# Fitting a nanobody to a Campylobacter lipoprotein carrier

One glutamate stood out on the target, the outer membrane lipoprotein carrier protein from Campylobacter. In the starting model it sat on a strand, within reach of both the nanobody's framework and its CDR3 loop.

Target sequence: MRKFILIFILSLNLFGSSQLEFKTLFGDFIQTITSQDQKISYTGTLAIDKEIGAFWHYKTPATKLIYFNKKQVVIIEPELEQAIITNLKNSPDIANILQNAKKLTDNEFQTIYDDTTYNIIIENSLPKLISYEDKLGNQAIIKFTQISKNQTIDTQLLIPQIPNNYDIIAN

Starting nanobody: EVQLVESGGGLVQPGGSLTLSCAASGFTFSNYTMAWYRQAPGKKRELVAFINRLGGTYYMDSVKGRFTISRDNAKNSVYLQMNSLRAEDTAVYYCAARRSGSRVRSWGQGTLVTVSS

Structure prediction before any mutation:
């Protein structure tokens, strides 16, 4: 007689981690940056596909399109007719940073990237807020609203499209 | 030595209000993010609210609009005003200070809030 009950018990222990899991994320954000003298808020949308990359579409006060993939960061500034392409040895993988953040409490996670500590709040399995201090000592809070995960995203949205008349600055 | 001392907990009816206080000593209070955490019996500790050194705040969804965090750097104190209290707000509340790295620098003994009719 063979008993397979022990295999079930072992499989229950494989996923004890409380990481954020997603294939895609999409939603709105408000980013507020506070310095000693000034406070400014940006609004926009975020799209992430775990396999392709991340797209931050800043809409106010000025349009900025920021694309992250494994090899580079592309910043498009339409009002300047300019694009900046930065080829990074260690380009930030936004999806991996969110998914591998260290759990501190039931709803709070933390990760370190490029000497900056990011505190990430997750509620109901969705990211709600990221907070950090930038290298200039400014306090930053990114609040997410209307966020959803694992919905279909048009993958073309994650691919930079630079108009032919733009100045391209390569770093 | 770093010390954080919470006070203001007690027994309150649903819909009631309490103000929690946390007095800090032994560090440069104005350089820290101050936070309130809570732990209900049999539950994991959870972040309720924080206030960073320049006044930026966060509230967990279940308390947003009912709770207000504030700080007074001159008094080295952080506060949590709790209004419209509900039974699910029953917990031990802890003050915490954070700066660099991933760890809370200090925990107090906590203050018990009980919301019961």
């Amino acid at each position: 007689m063979r008993k397979f009950i022990l295999i079930f018990i072992l499989s229950l222990n494989l996923f004890g981690s409380s990481q954020l899991e997603f294939k895609t994320l999409f939603g709105d954000f408000i980013q507020t940056i506070t310095s000693q003298d000034q406070k400014i808020s940006y609004t926009g949308t975020l799209a992430i596909d775990k396999e392709i990359g991340a797209f931050w579409h800043y809409k106010t006060p000025a349009t900025k399109l920021i694309y992250f993939n494994k090899k580079q960061v592309v910043i498009i500034e339409p009002e300047l007719e300019q694009a900046i392409i930065t080829n990074l040895k260690n380009s930030p993988d936004i999806a991996n940073i969110l998914q591998n953040a260290k759990k501190l409490t039931d709803n709070e996670f933390q990760t370190i990237y490029d000497d900056t500590t990011y505190n990430i709040i997750i509620e109901n399995s969705l990211p709600k807020l990221i907070s950090y201090e930038d290298k200039l000592g400014n306090q930053a809070i990114i609040k997410f609203t209307q966020i959803s995960k694992n919905q279909t995203i048009d993958t073309q949205l994650l691919i930079p499209q630079i108009p032919n008349n733009y100045d391209i600055i390569a770093n | 030595e770093v010390q954080l001392v919470e006070s203001g907990g007690g027994l309150v009816q649903p819909g009631g209000s309490l103000t929690l206080s946390c007095a800090a000593s032994g560090f440069t209070f104005s350089n820290y993010t101050m936070a309130w955490y809570r732990q209900a019996p049999g539950k994991k500790r959870e972040l309720v609210a924080f206030i960073n050194r320049l006044g930026g705040t966060y509230y967990m969804d279940s308390v947003k609009g009912r709770f207000t965090i504030s700080r007074d750097n001159a008094k080295n104190s952080v506060y949590l005003q709790m209004n419209s209290l509900r039974a699910e707000d029953t917990a031990v509340y802890y003050c915490a200070a954070r700066r660099s790295g991933s760890r809370v620098r200090s925990w107090g003994q906590g203050t018990l809030v009980t919301v019961s009719s």

That glutamate, E108, hydrogen-bonded to binder Y37 and formed a salt bridge with binder R98, while CDR2 covered the target's hydrophobic I121, L129 and I141. Numbering runs sequentially along each chain, not by an antibody scheme.

All structures here were predicted, and every verdict on binding was computed from them, not measured. Each trial mutated the baseline, the best design up to that point.

## 1. T57W/Y58K

In CDR2, T57 grazed target I141 and K143, while Y58 rested on I121 and L129 and hydrogen-bonded to E123. The variant ranked far lower than the start and yielded no reliable pose. Lysine may have been a poor cover for the hydrophobic patch, though the bulky tryptophan could also have contributed.

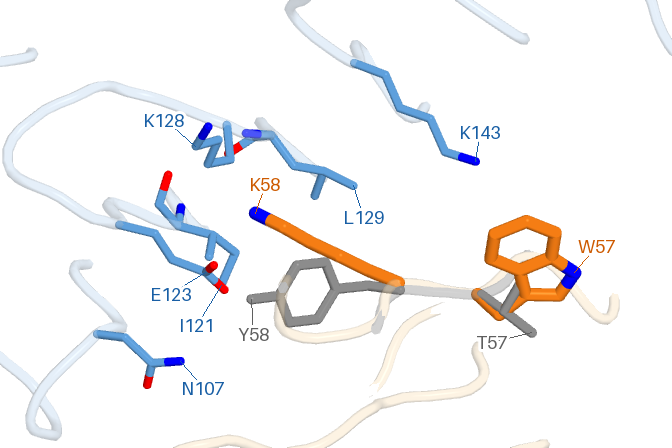
T57W/Y58K laid onto the earlier pose near target I121, E123, L129 and K143, with old side chains gray, new ones orange and target residues blue. These views use one predicted model apiece and draw its polar contacts as dashes; a bond that most other predictions lack is treated as absent in the text.

## 2. T57Y/S100N

Binder T57 lightly touched target I141 and K143, and S100 in CDR3 had no consistent partner. This pair ranked higher and became the baseline.

Y57 only brushed target L129, I141 and K143, but the backbones of binder N100 and G101 gained hydrogen bonds to target T117 and N119, respectively. Better anchoring of CDR3 is a plausible reason, although neither mutation was tested alone.

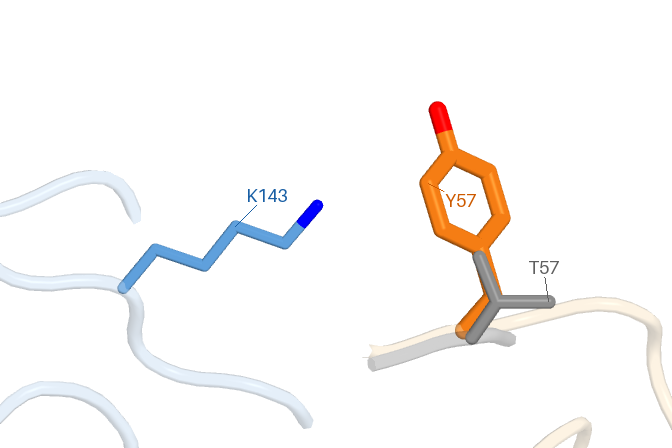
T57Y beside target K143.

## 3. F50Q/Y58K

In CDR2, F50 lay against target L129 and I141, and Y58 contacted I121, L129 and E123. Replacing both gave a design that ranked far lower. No trustworthy pose emerged, but trading aromatic rings for polar side chains probably left the hydrophobic patch poorly matched.

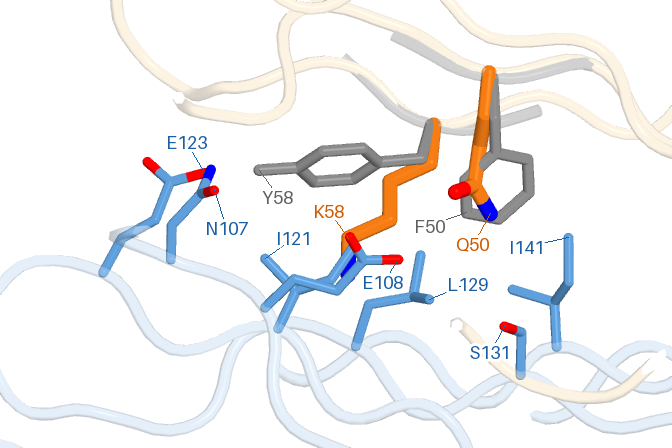
F50Q/Y58K laid onto the earlier pose near target I121, E123, L129 and I141.

## 4. G101S/S102G

In CDR3, the G101 backbone hydrogen-bonded to target Q110 and N119, while S102 skimmed Q110. The swap ranked higher and was carried forward.

S101 now packed against target T117, and G102 grazed L104 and N119. Binder Y37 and L47 gained packing with target E108, and binder R99 settled against E133, which lost its salt bridge to binder R53. Moving the flexible glycine may have let the loop sit more comfortably.

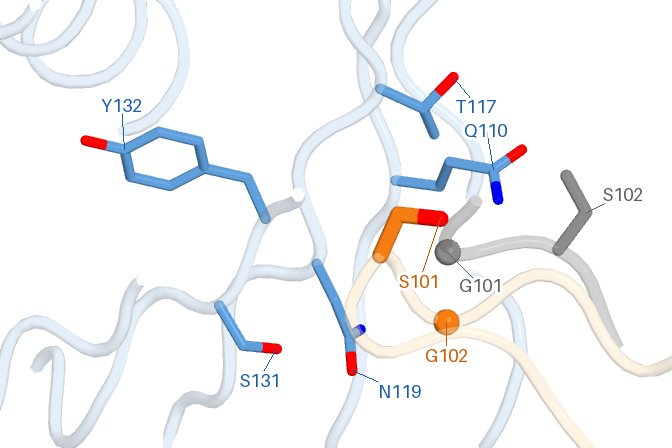
G101S/S102G near target Q110, T117 and N119.

## 5. G56E/N100S

G56 in CDR2 barely reached target I141. Binder N100 by now had hydrogen bonds to target S131, Y132, E133 and A140, and also touched Q139. The result ranked higher, making it the new baseline.

E56 lay against target T32 and formed a salt bridge with K39. The restored S100 kept backbone hydrogen bonds to S131 and Y132. Elsewhere, binder N52 gained hydrogen bonds to target T34 and Q139, as did binder R53 to Q36. The charge pair likely steadied CDR2, but the reversion may also have helped.

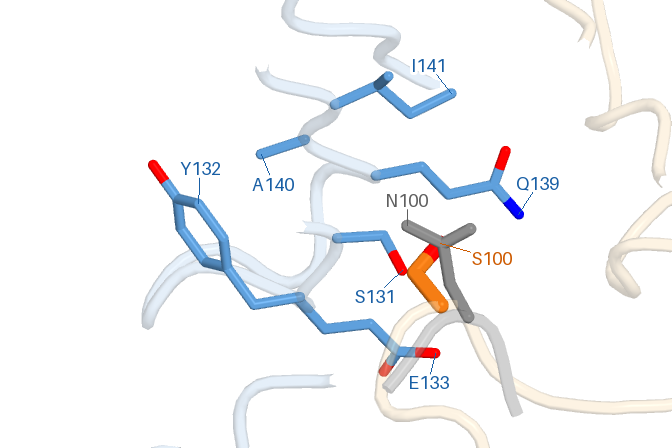
N100S among target S131, Y132, E133 and Q139.

## 6. R53N/Y58A

R53 in CDR2 touched target T34 and hydrogen-bonded to Q36 and Q139, while binder Y58 spanned I121, L129 and E123. The variant ranked far lower, with no dependable pose. Both replacements were shorter and presumably could not reach the same partners.

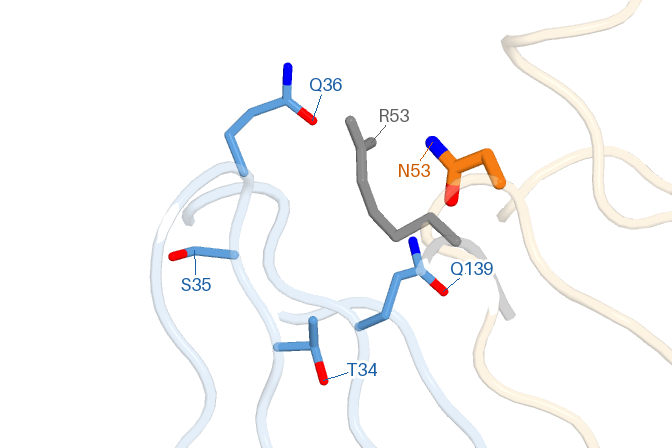
R53N near target T34, Q36 and Q139.

## 7. L54W/E56H

L54 in CDR2 nestled against target T34, D37 and Q38, and binder E56 paired with K39. These mutations ranked far below the baseline, and the nanobody could not be placed with confidence. Tryptophan may have crowded the target loop, while histidine lacked the negative charge that suited K39.

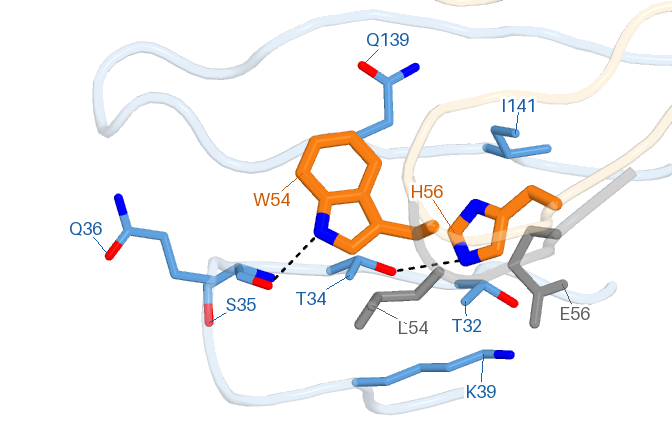
L54W/E56H near target T32, T34, Q36 and K39.

## 8. Y32A/S101A

Y32 in CDR1 made glancing contact with target Q139, and binder S101 leaned on T117. With alanine at both positions, the design ranked far lower.

A101 still met T117, but A32 had no steady partner. Binder N52 and R53 lost hydrogen bonds to target T34 and Q36, respectively, and binder R99 lost its packing with E133. One or both original residues may have helped position the loops.

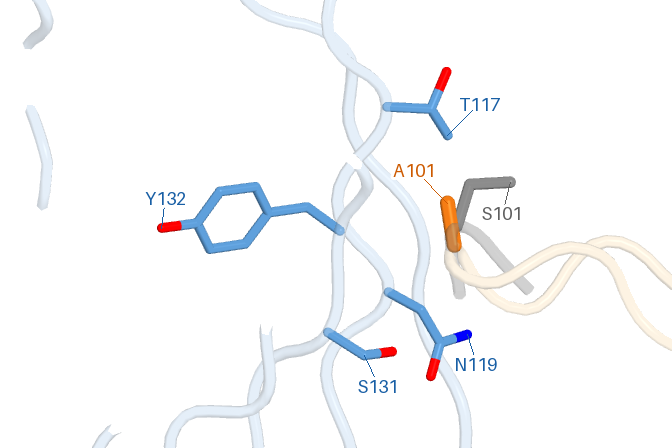
S101A near target T117, N119, S131 and Y132.

## 9. E56S/Y58T

Binder E56 held the salt bridge to target K39, while Y58 covered I121 and L129 and bonded to E123. This combination ranked far lower.

S56 only brushed its neighbours, and T58 retained just the L129 contact. The smaller side chains apparently lacked the reach to keep their polar partners, and serine also lacked the charge.

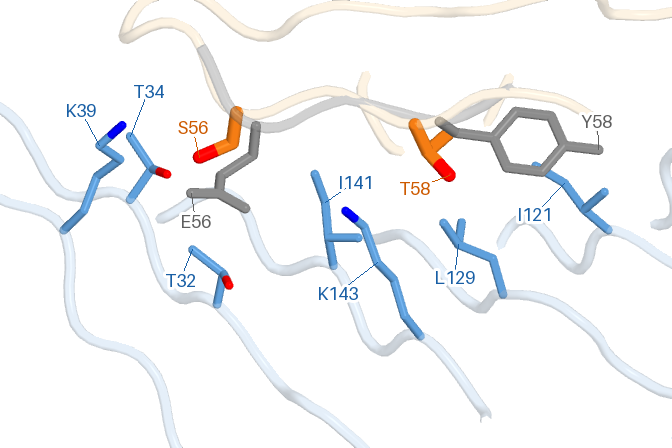
E56S/Y58T near target T32, K39, I121 and L129.

## 10. Y59Q/G102S

Binder Y59 in CDR2 grazed target E123, and G102 in CDR3 grazed N119. The pair ranked far below the baseline.

Q59 had no steady contact, whereas S102 packed against target N119 and hydrogen-bonded to S131. Those local gains did not explain the drop. They may have been outweighed elsewhere, as binder R53 lost interactions with target Q36 and Q139, and binder R99 its packing with E133.

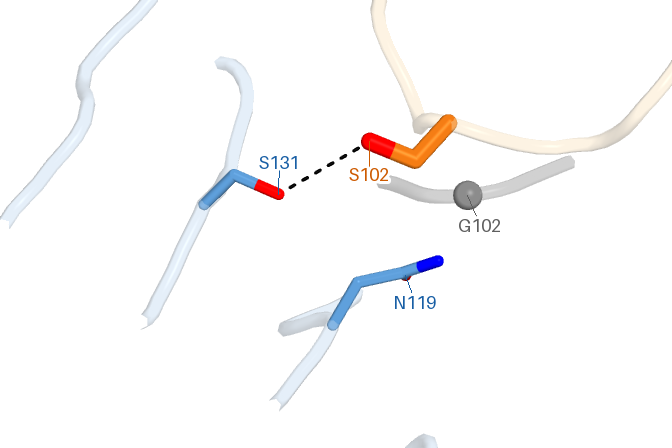
G102S beside target N119 and S131.

## 11. F50I/E56Q

Binder F50 covered target L129 and I141, and E56 met T32 and K39. The resulting design ranked far lower.

The pose shifted, leaving I50 with only a faint contact to target I121, while Q56 hydrogen-bonded to T34 and touched I141. New salt bridges appeared elsewhere, but the backbone bond between binder R45 and target D106 disappeared. Losing the ring, the charge or both probably unsettled the fit.

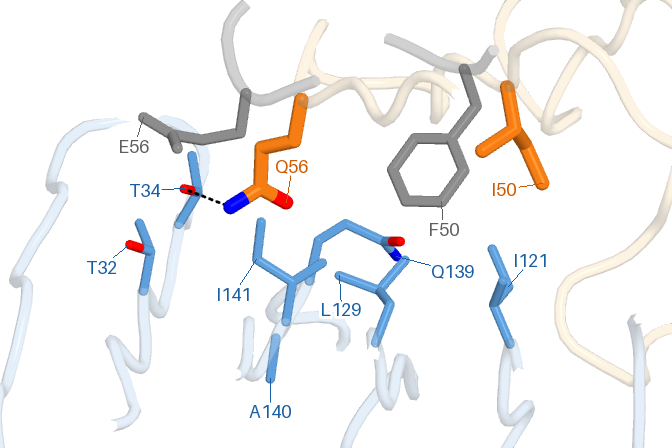
F50I/E56Q near target T34, I121, L129 and I141.

## 12. F50V/E56H

The same binder residues changed again: F50, on target L129 and I141, and E56, on T32 and K39. This version also ranked far lower, and its pose was uncertain. Valine offered less surface than phenylalanine and histidine no negative charge, so either could have been responsible.

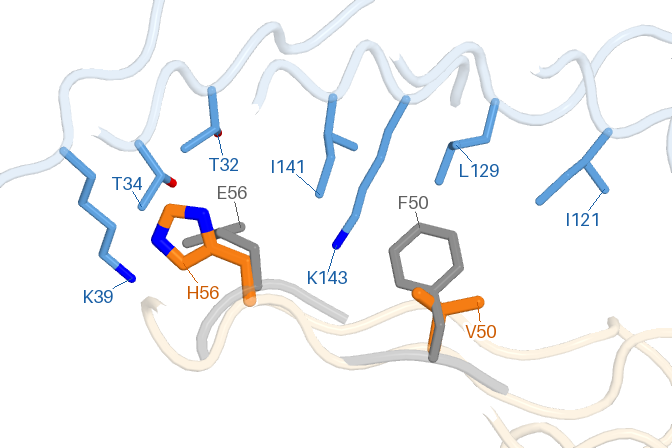
F50V/E56H laid onto the earlier pose near target T32, K39, L129 and I141.

## 13. R98K/S101G

In CDR3, R98 formed a salt bridge with target E108, and S101 sat against T117. Together, the mutations ranked far lower.

K98 preserved the salt bridge, and the G101 backbone bonded to target N119. However, binder R53 lost interactions with Q36 and Q139, and binder R99 no longer packed against E133. Adjacent glycines may have loosened CDR3, or lysine may have held it differently.

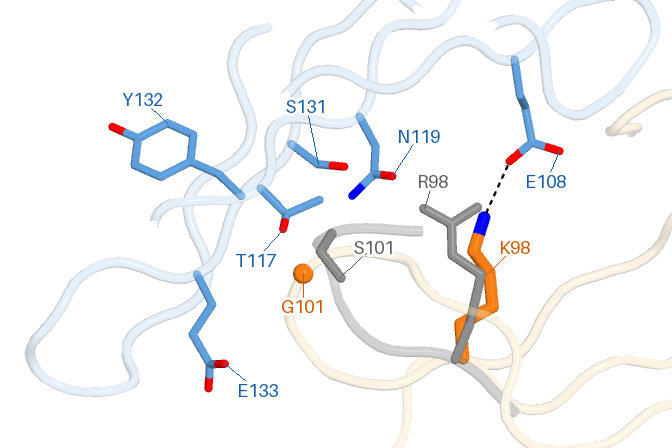
R98K/S101G near target E108, T117 and N119.

## 14. Y32G/E56Y

Binder Y32 skimmed target Q139, while E56 engaged T32 and K39. The variant ranked far below the baseline.

G32 had no consistent partner. Y56 lay against target T32 and I141, but the salt bridge was gone, and binder R53 and L54 lost some contacts. The new packing seemingly could not offset the missing charge, a more flexible CDR1, or both.

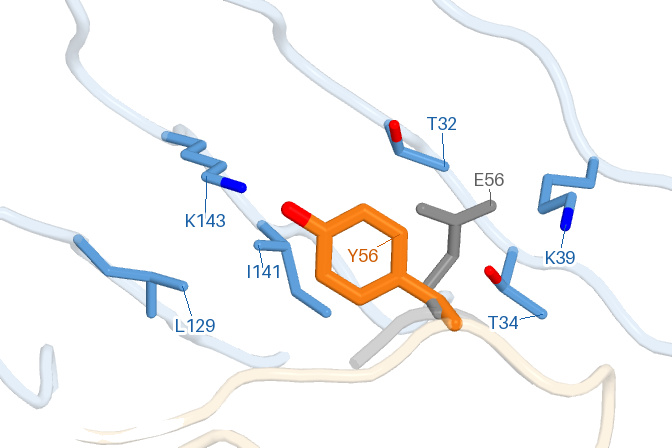
E56Y near target T32, K39 and I141.

## 15. Y57M/R99S

The backbone of binder Y57 hydrogen-bonded to target K143, and R99 in CDR3 formed a salt bridge with E133. The changed design ranked far lower.

M57 kept the backbone bond, but S99 had no steady contact, and binder R53 lost a hydrogen bond to target Q36. The missing salt bridge was the likelier cause, though this trial did not isolate it.

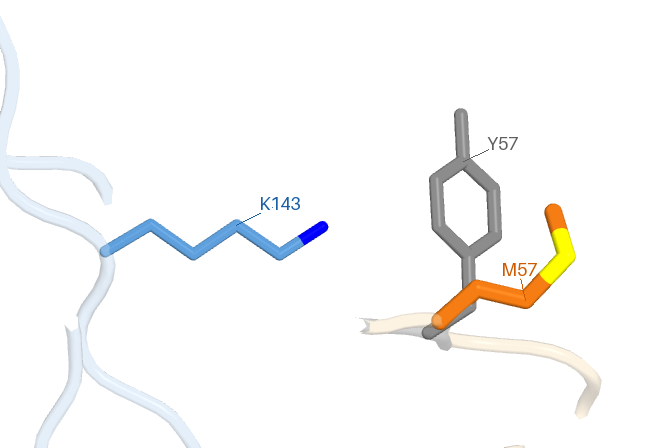
Y57M beside target K143.

## What the predictions favor

The best design came from trial 5 and carried G56E/T57Y/G101S/S102G, with position 100 back at serine. It ranked far higher than the start and had a confidently predicted interface.

Final nanobody: EVQLVESGGGLVQPGGSLTLSCAASGFTFSNYTMAWYRQAPGKKRELVAFINRLGEYYYMDSVKGRFTISRDNAKNSVYLQMNSLRAEDTAVYYCAARRSSGRVRSWGQGTLVTVSS

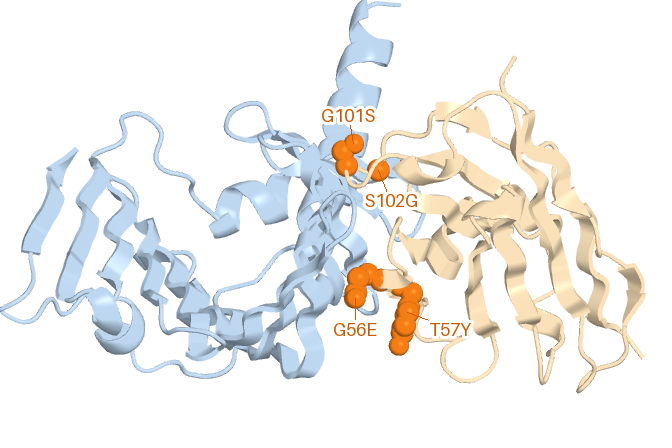
The final complex, with the target pale blue, the binder pale orange and side chains that differ from the start as orange spheres.

The predictions favor aromatic rings at binder positions 50 and 58 over target I121, L129 and I141, with Y58 also bonding to E123. Around that patch they favor complementary charges: binder E56 facing target K39, R98 facing E108 and R99 facing E133. Binder N52, R53 and L54 supply hydrogen bonds and packing around the target's T34–Q38 stretch and Q139. In CDR3, serines at 100 and 101 followed by glycine suit the modelled fit. Framework Y37, R45, L47 and D61 also make contacts, but were never varied.

Because mutations came in pairs, each position's preference remains an inference. The rankings argue against replacing the aromatic pair, removing the acid at 56, shortening the interface arginines or adding bulk at 54. They also suggest caution with lightly contacting residues such as binder Y32, Y59 and G102, which may help hold the loops in place.